# Antibody Fv variants against a DUF3303 domain-containing protein

The target is a DUF3303 domain-containing protein from Methanosarcinaceae: MLYMEIITWDPKDDMETAKRYAEWKPPEGYNVLGVWNDIASCRVFILSEVDNAEAYAAATLPWRDITRCETVLVMENDKFMEIAAKFGEM

The starting Fv has heavy (H:) and light (L:) chains, each numbered sequentially: VH: EVQLVQSGAEVKKPGESLKISCKGSGYTFTNYFVGWVRQMPGKGLEWMGDIYPKYNLITYSEKFKVQVTISADKSISTAYLQWSSLKASDTAMYYCARLFREKGGIFYKILEYWGQGTLVTVSS VL: DIVMTQTPLSLSVTPGQPASISCRSSQSPPYGFNPPEFHWYLQKPGQSPQLLIYKVSNRASGVPDRFSGSGSGTDFTLKISRVEAEDVGVYYCSQSSVSSPTFGQGTKVEIK

Every structure described here, and every rise, fall or lack of change in binding, is computed rather than measured.

## CDR-H2, CDR-L1 and the middle of CDR-H3

The first variant is H:Y55->W + L:F33->M + L:P35->E. The old residues have no assignable contacts, because the starting Fv cannot be placed reliably on the target. Computed binding is essentially unchanged, so the start remains the parent sequence. H:W55 lies against target M1 and L2 and hydrogen-bonds to E49 (unprefixed residues are the target's). L:M33 meets Y21, W24 and V35, while L:E35 finds no lasting partner.

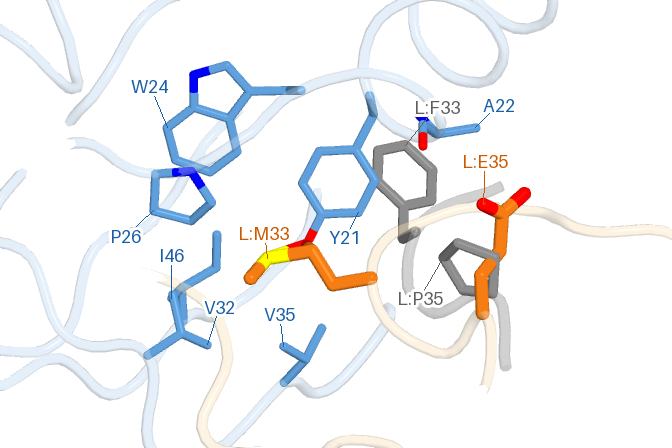
L:F33->M + L:P35->E near target Y21, W24 and V35, with old side chains gray, new ones orange and target residues blue. Here and below, any dashes link polar atoms that lie close in one sampled model; the text follows the consensus of the predictions, so the two can differ.

H:K103->R alters a CDR-H3 lysine whose contacts are likewise undefined. Computed binding stays level. The arginine forms a salt bridge with E28, apparently too little to matter here, and is not retained.

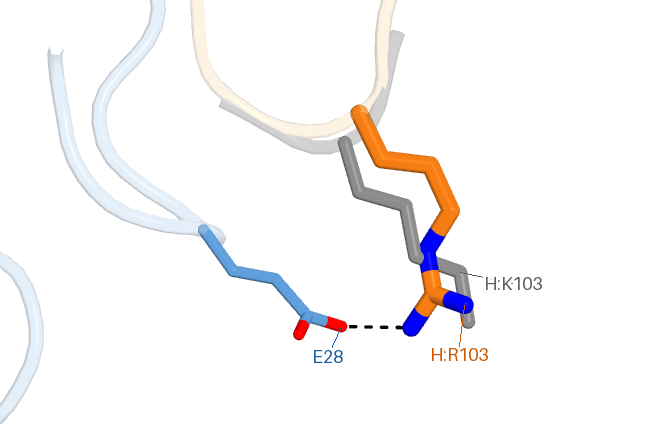
H:K103->R beside target E28.

H:F107->D replaces an aromatic residue in the same unplaced loop with a small acidic one. Computed binding goes up sharply, and this variant becomes the parent sequence. H:D107 hydrogen-bonds to N31, rests against N31 and L33, and pairs its backbone with that of V32. A short polar side chain probably suits this target strand because it can engage N31 while the main chains pair.

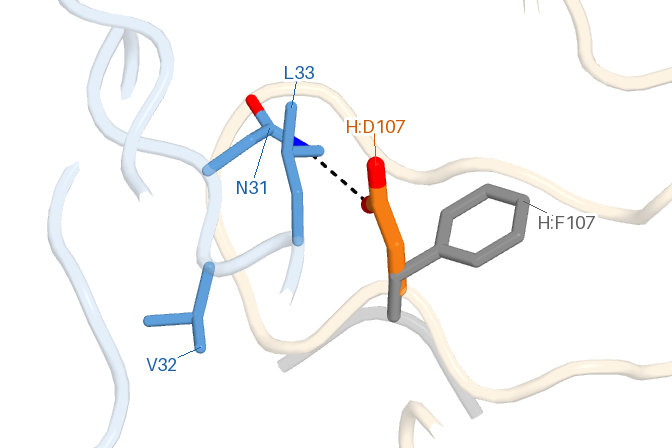
H:F107->D with target N31, V32 and L33.

H:Y52->E + H:I106->L + L:F33->W spans three loops. In the parent, H:Y52 touches L33 and hydrogen-bonds to E49, H:I106 contacts P26 and V32, and L:F33 sits among W9, T17, Y21 and V44. Computed binding goes down steeply, and no dependable pose remains. Repulsion between the glutamate and E49, or crowding by the tryptophan, could be responsible, but the effects cannot be separated.

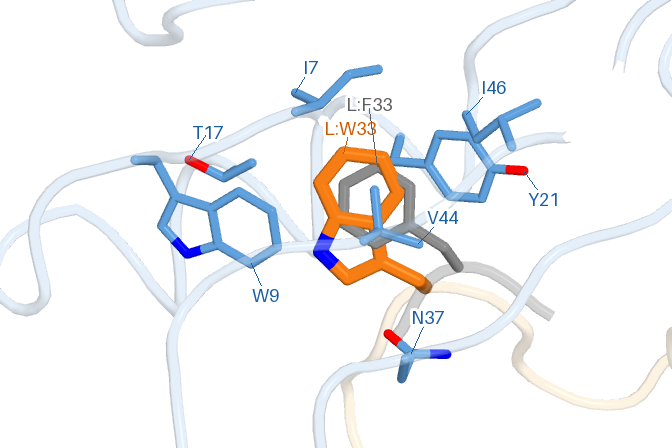
L:F33->W among target W9, T17, Y21 and V44.

## CDR-H3 and the target segment from Y30 to L33

H:F100->L changes a residue with no persistent target contact. There is no appreciable shift in computed binding. The leucine also stays clear of the target, and L:N34 loses its contact with V35 at no evident cost. The parent keeps phenylalanine.

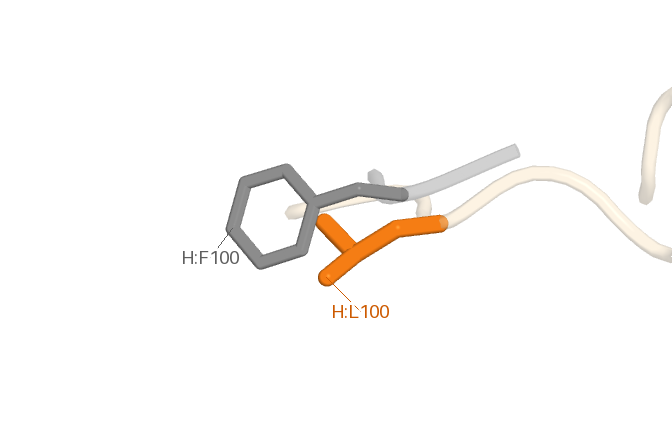
H:F100->L, with no target residue near enough to draw.

H:G105->Q adds a side chain to a glycine whose backbone hydrogen-bonds to the backbones of Y30 and V32. Computed binding goes down by a wide margin. Those bonds disappear, the glutamine only grazes K25 and P26, and H:D107 slips off L33. The close approach of the main chains seems to depend on glycine's small size or conformational freedom.

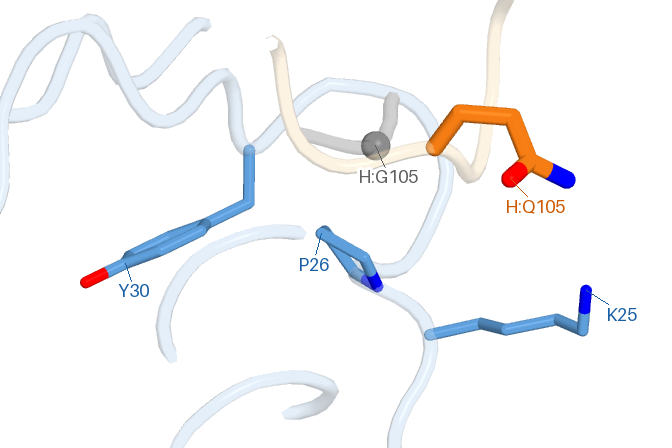
H:G105->Q near target K25, P26 and Y30.

H:D107->N removes the charge from the aspartate that contacts N31, V32 and L33. Computed binding goes down. Asparagine keeps only the backbone pairing with V32, and the backbone hydrogen bond between H:E102 and N31 is also lost. Since the two side chains are similar in size, the carboxylate itself probably helps organize the bonding around N31.

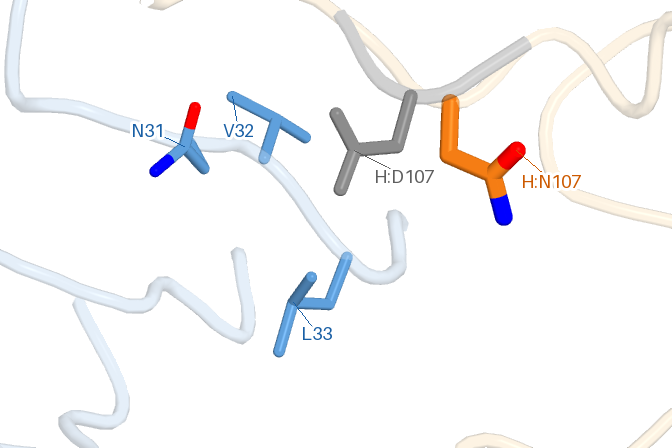
H:D107->N alongside target N31, V32 and L33.

## The heavy-chain loops near E76, Y30 and E49

H:N56->S shortens a CDR-H2 residue that just brushes E76. Computed binding holds steady, and the parent is unchanged. Serine is equally peripheral, suggesting that neither small polar residue contributes much. H:D107 loses its packing against L33 without apparent penalty.

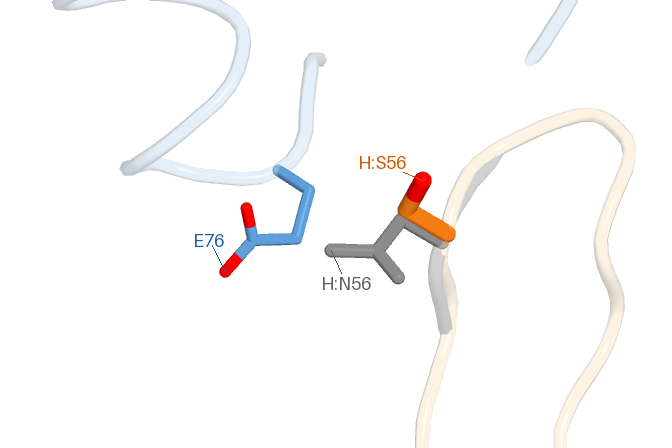
H:N56->S next to target E76.

H:G105->M puts a flexible hydrophobic residue in place of the glycine paired with Y30 and V32. A large drop in computed binding follows, and the Fv can no longer be positioned with confidence. As glutamine and methionine both fare badly, the likely obstacle is bulk, whatever its polarity.

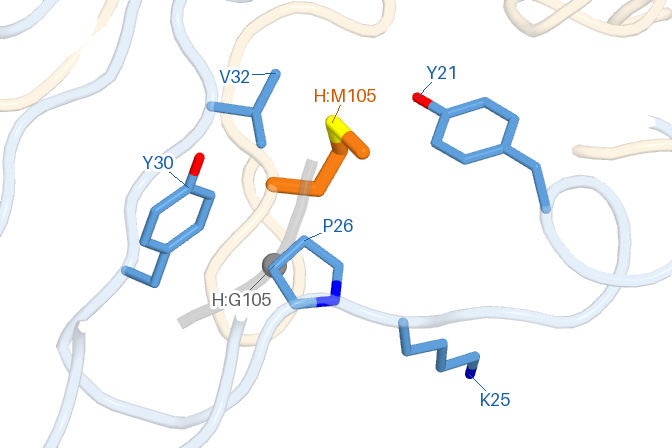
H:G105->M near target P26, Y30 and V32.

The next variant is H:Y55->F + H:R101->Y + L:N34->L. H:Y55 lies on L2 and hydrogen-bonds to E49 and the M1 backbone, H:R101 touches N31 and forms a salt bridge with E49, and L:N34 contacts V35. Computed binding goes far down, leaving no reliable pose. Removing both a hydroxyl and a positive charge from around E49 is a plausible cause, although the light-chain mutation may contribute.

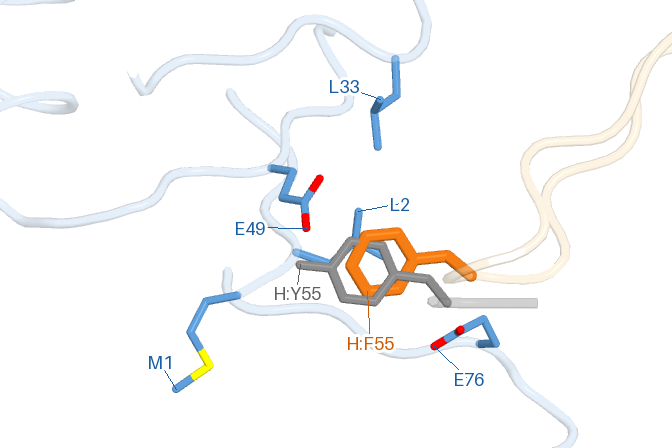
H:Y55->F with target M1, L2 and E49.

H:Y52->N exchanges the tyrosine that lies against L33 and hydrogen-bonds to E49 for a small amide. This sends computed binding down. Asparagine makes only glancing contact with L33 and appears too short to reach E49.

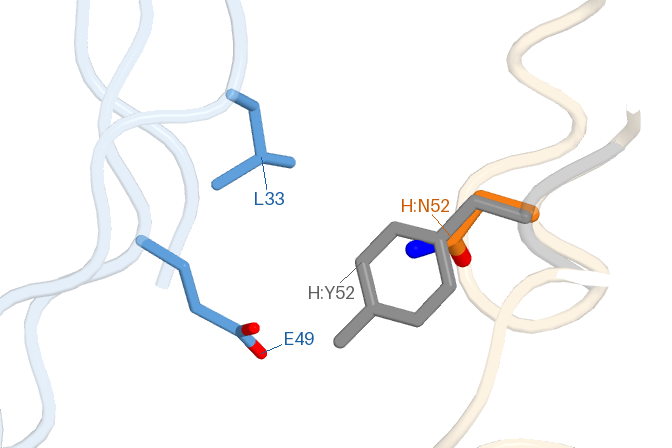
H:Y52->N beside target L33 and E49.

In H:F33->W + H:R101->K + L:P35->I, the original phenylalanine contacts L33, the arginine N31 and E49, and the proline Y21. Computed binding is about the same, and the set is not carried forward. The tryptophan skims L33, the isoleucine meets A22, and the lysine preserves the salt bridge with E49. Positive charge may therefore matter more at H:101 than the shape of arginine.

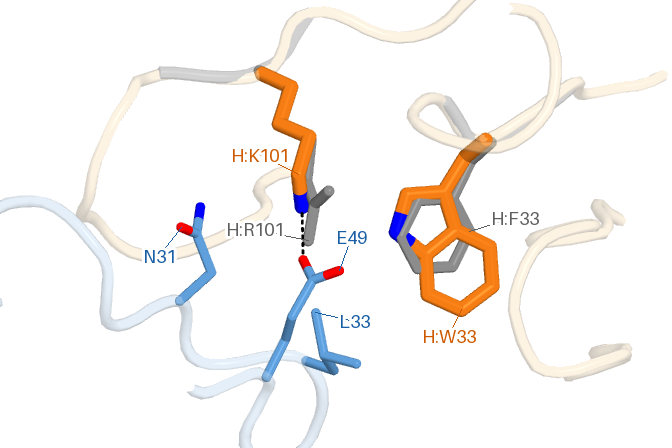
H:R101->K + H:F33->W near target N31, L33 and E49.

H:F33->W + H:N56->R + H:F100->L replaces residues that respectively touch L33, graze E76 and have no stable contact. Computed binding goes up, and all three mutations enter the parent sequence. H:R56 lies against E76 and forms a salt bridge with E82, while its neighbor H:L57 trades E76 for L47. H:W33 only skims L33, and H:L100 remains unengaged. The new charge pair is a reasonable explanation, since the other mutations appeared in neutral variants, but the arginine is never tested alone.

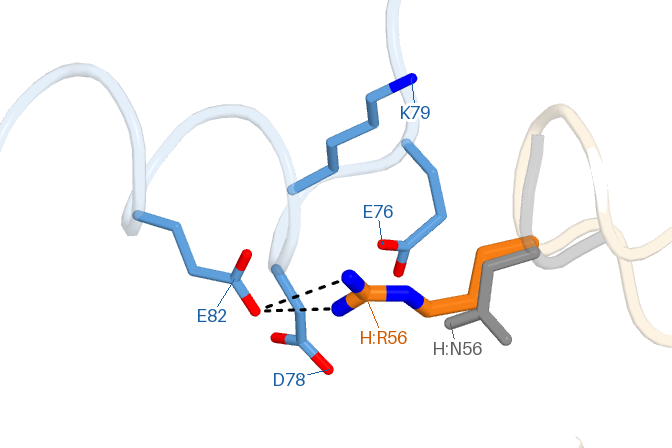
H:N56->R with target E76, D78, K79 and E82.

## The light-chain loops and CDR-H3

L:P101->A changes a CDR-L3 proline that has no sustained contact with the target. Computed binding goes up, and the alanine joins the parent sequence. It makes no steady contact either, but H:W33 and H:L57 now settle against L33, while H:Y55 loses its hydrogen bond to M1. An indirect adjustment of the loops is possible, though the contacts do not establish a mechanism.

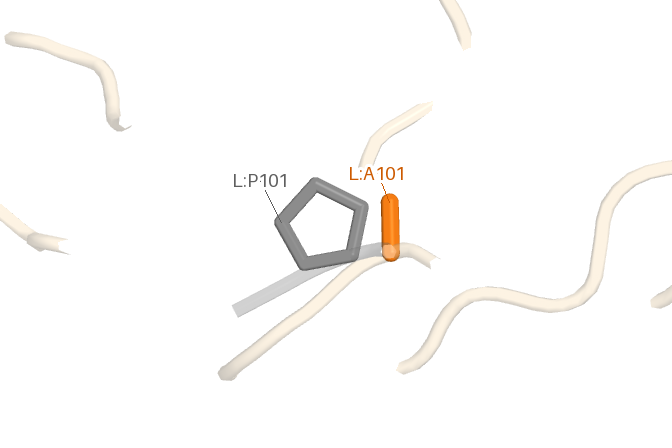
L:P101->A, with no target residue within drawing distance.

H:I106->L + H:D107->Y + L:V98->L affects the isoleucine on V32, the aspartate bonded to N31 and V32, and the valine covering L33, G34 and V35. Computed binding goes down heavily. H:L106 contacts P26 and V32, but H:Y107 retains only packing against L33, and L:L98 only against V35. Loss of the aspartate's hydrogen bonds probably contributes, although the variant does not isolate it.

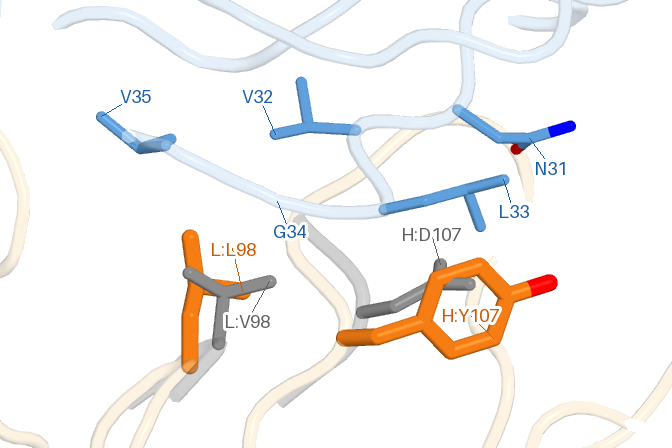
H:D107->Y + L:V98->L along target N31 to V35.

H:D107->F restores the starting residue in place of the aspartate that engages N31, V32 and L33. Computed binding again falls steeply. Phenylalanine keeps the V32 backbone pairing and the L33 contact but lacks the hydrogen bond to N31, which also loses its contacts with H:R101 and H:E102. In addition, H:K74 approaches the like-charged K79. As with asparagine, backbone pairing appears insufficient without the polar network around N31.

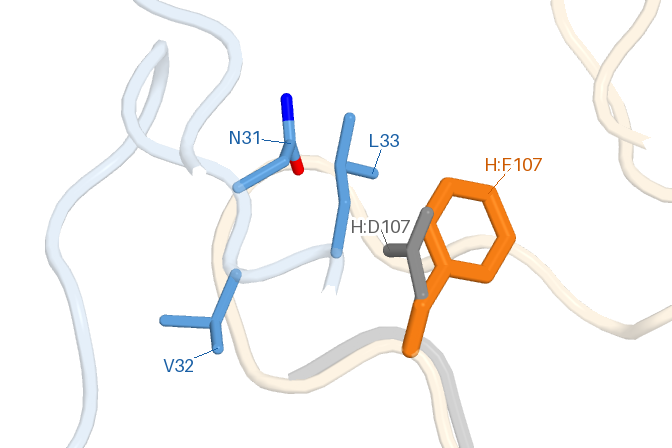
H:D107->F beside target N31, V32 and L33.

H:R101->V + L:F33->M + L:P35->L replaces the arginine paired with E49, the phenylalanine among W9, T17, A18, Y21 and V44, and the proline on Y21. Computed binding goes down. Methionine keeps the ring's packing partners and adds backbone hydrogen bonds to Y21 and N37, while leucine meets A22. Valine scarcely reaches N31 and cannot form the E49 salt bridge, the likeliest, though unproven, source of the loss.

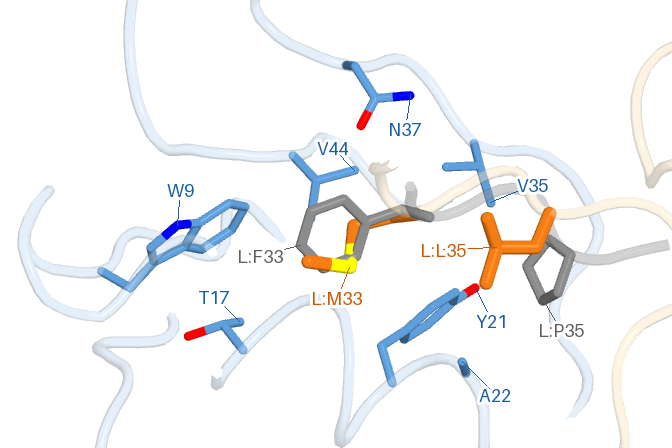
L:F33->M + L:P35->L among target W9, Y21, A22 and V44.

## The interface as a whole

The best design carries H:F33->W + H:N56->R + H:F100->L + H:F107->D + L:P101->A, with a confidently modelled interface and computed binding far above that of the start.

Its sequence is: VH: EVQLVQSGAEVKKPGESLKISCKGSGYTFTNYWVGWVRQMPGKGLEWMGDIYPKYRLITYSEKFKVQVTISADKSISTAYLQWSSLKASDTAMYYCARLLREKGGIDYKILEYWGQGTLVTVSS VL: DIVMTQTPLSLSVTPGQPASISCRSSQSPPYGFNPPEFHWYLQKPGQSPQLLIYKVSNRASGVPDRFSGSGSGTDFTLKISRVEAEDVGVYYCSQSSVSSATFGQGTKVEIK

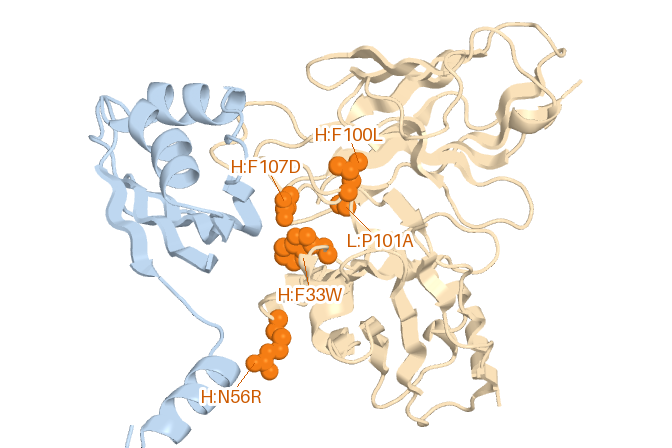
The final complex, with the target pale blue, the binder pale orange and side chains that differ from the start as orange spheres.

The predictions chiefly favor a CDR-H3 that pairs its backbone with target Y30 and V32, using glycine at H:105 and an aspartate at H:107 that also hydrogen-bonds to N31. Around E49, they favor hydrogen-bond donors and positive charge: tyrosine at H:52 and, on the evidence of combined mutations, tyrosine at H:55 and arginine or lysine at H:101. Arginine at H:56 appears to suit the nearby acidic patch, where it pairs with D78 in the final model.

Nonpolar packing completes the modelled interface, with H:W33, H:L57 and L:V98 around target L33, and L:F33 against the surface formed by W9, Y21 and V44. Alanine is preferred to proline at L:101 despite making no steady contact. The predictions argue against bulk at H:105, an aromatic residue or neutral amide at H:107, a short side chain at H:52, and combinations that strip E49 of its partners.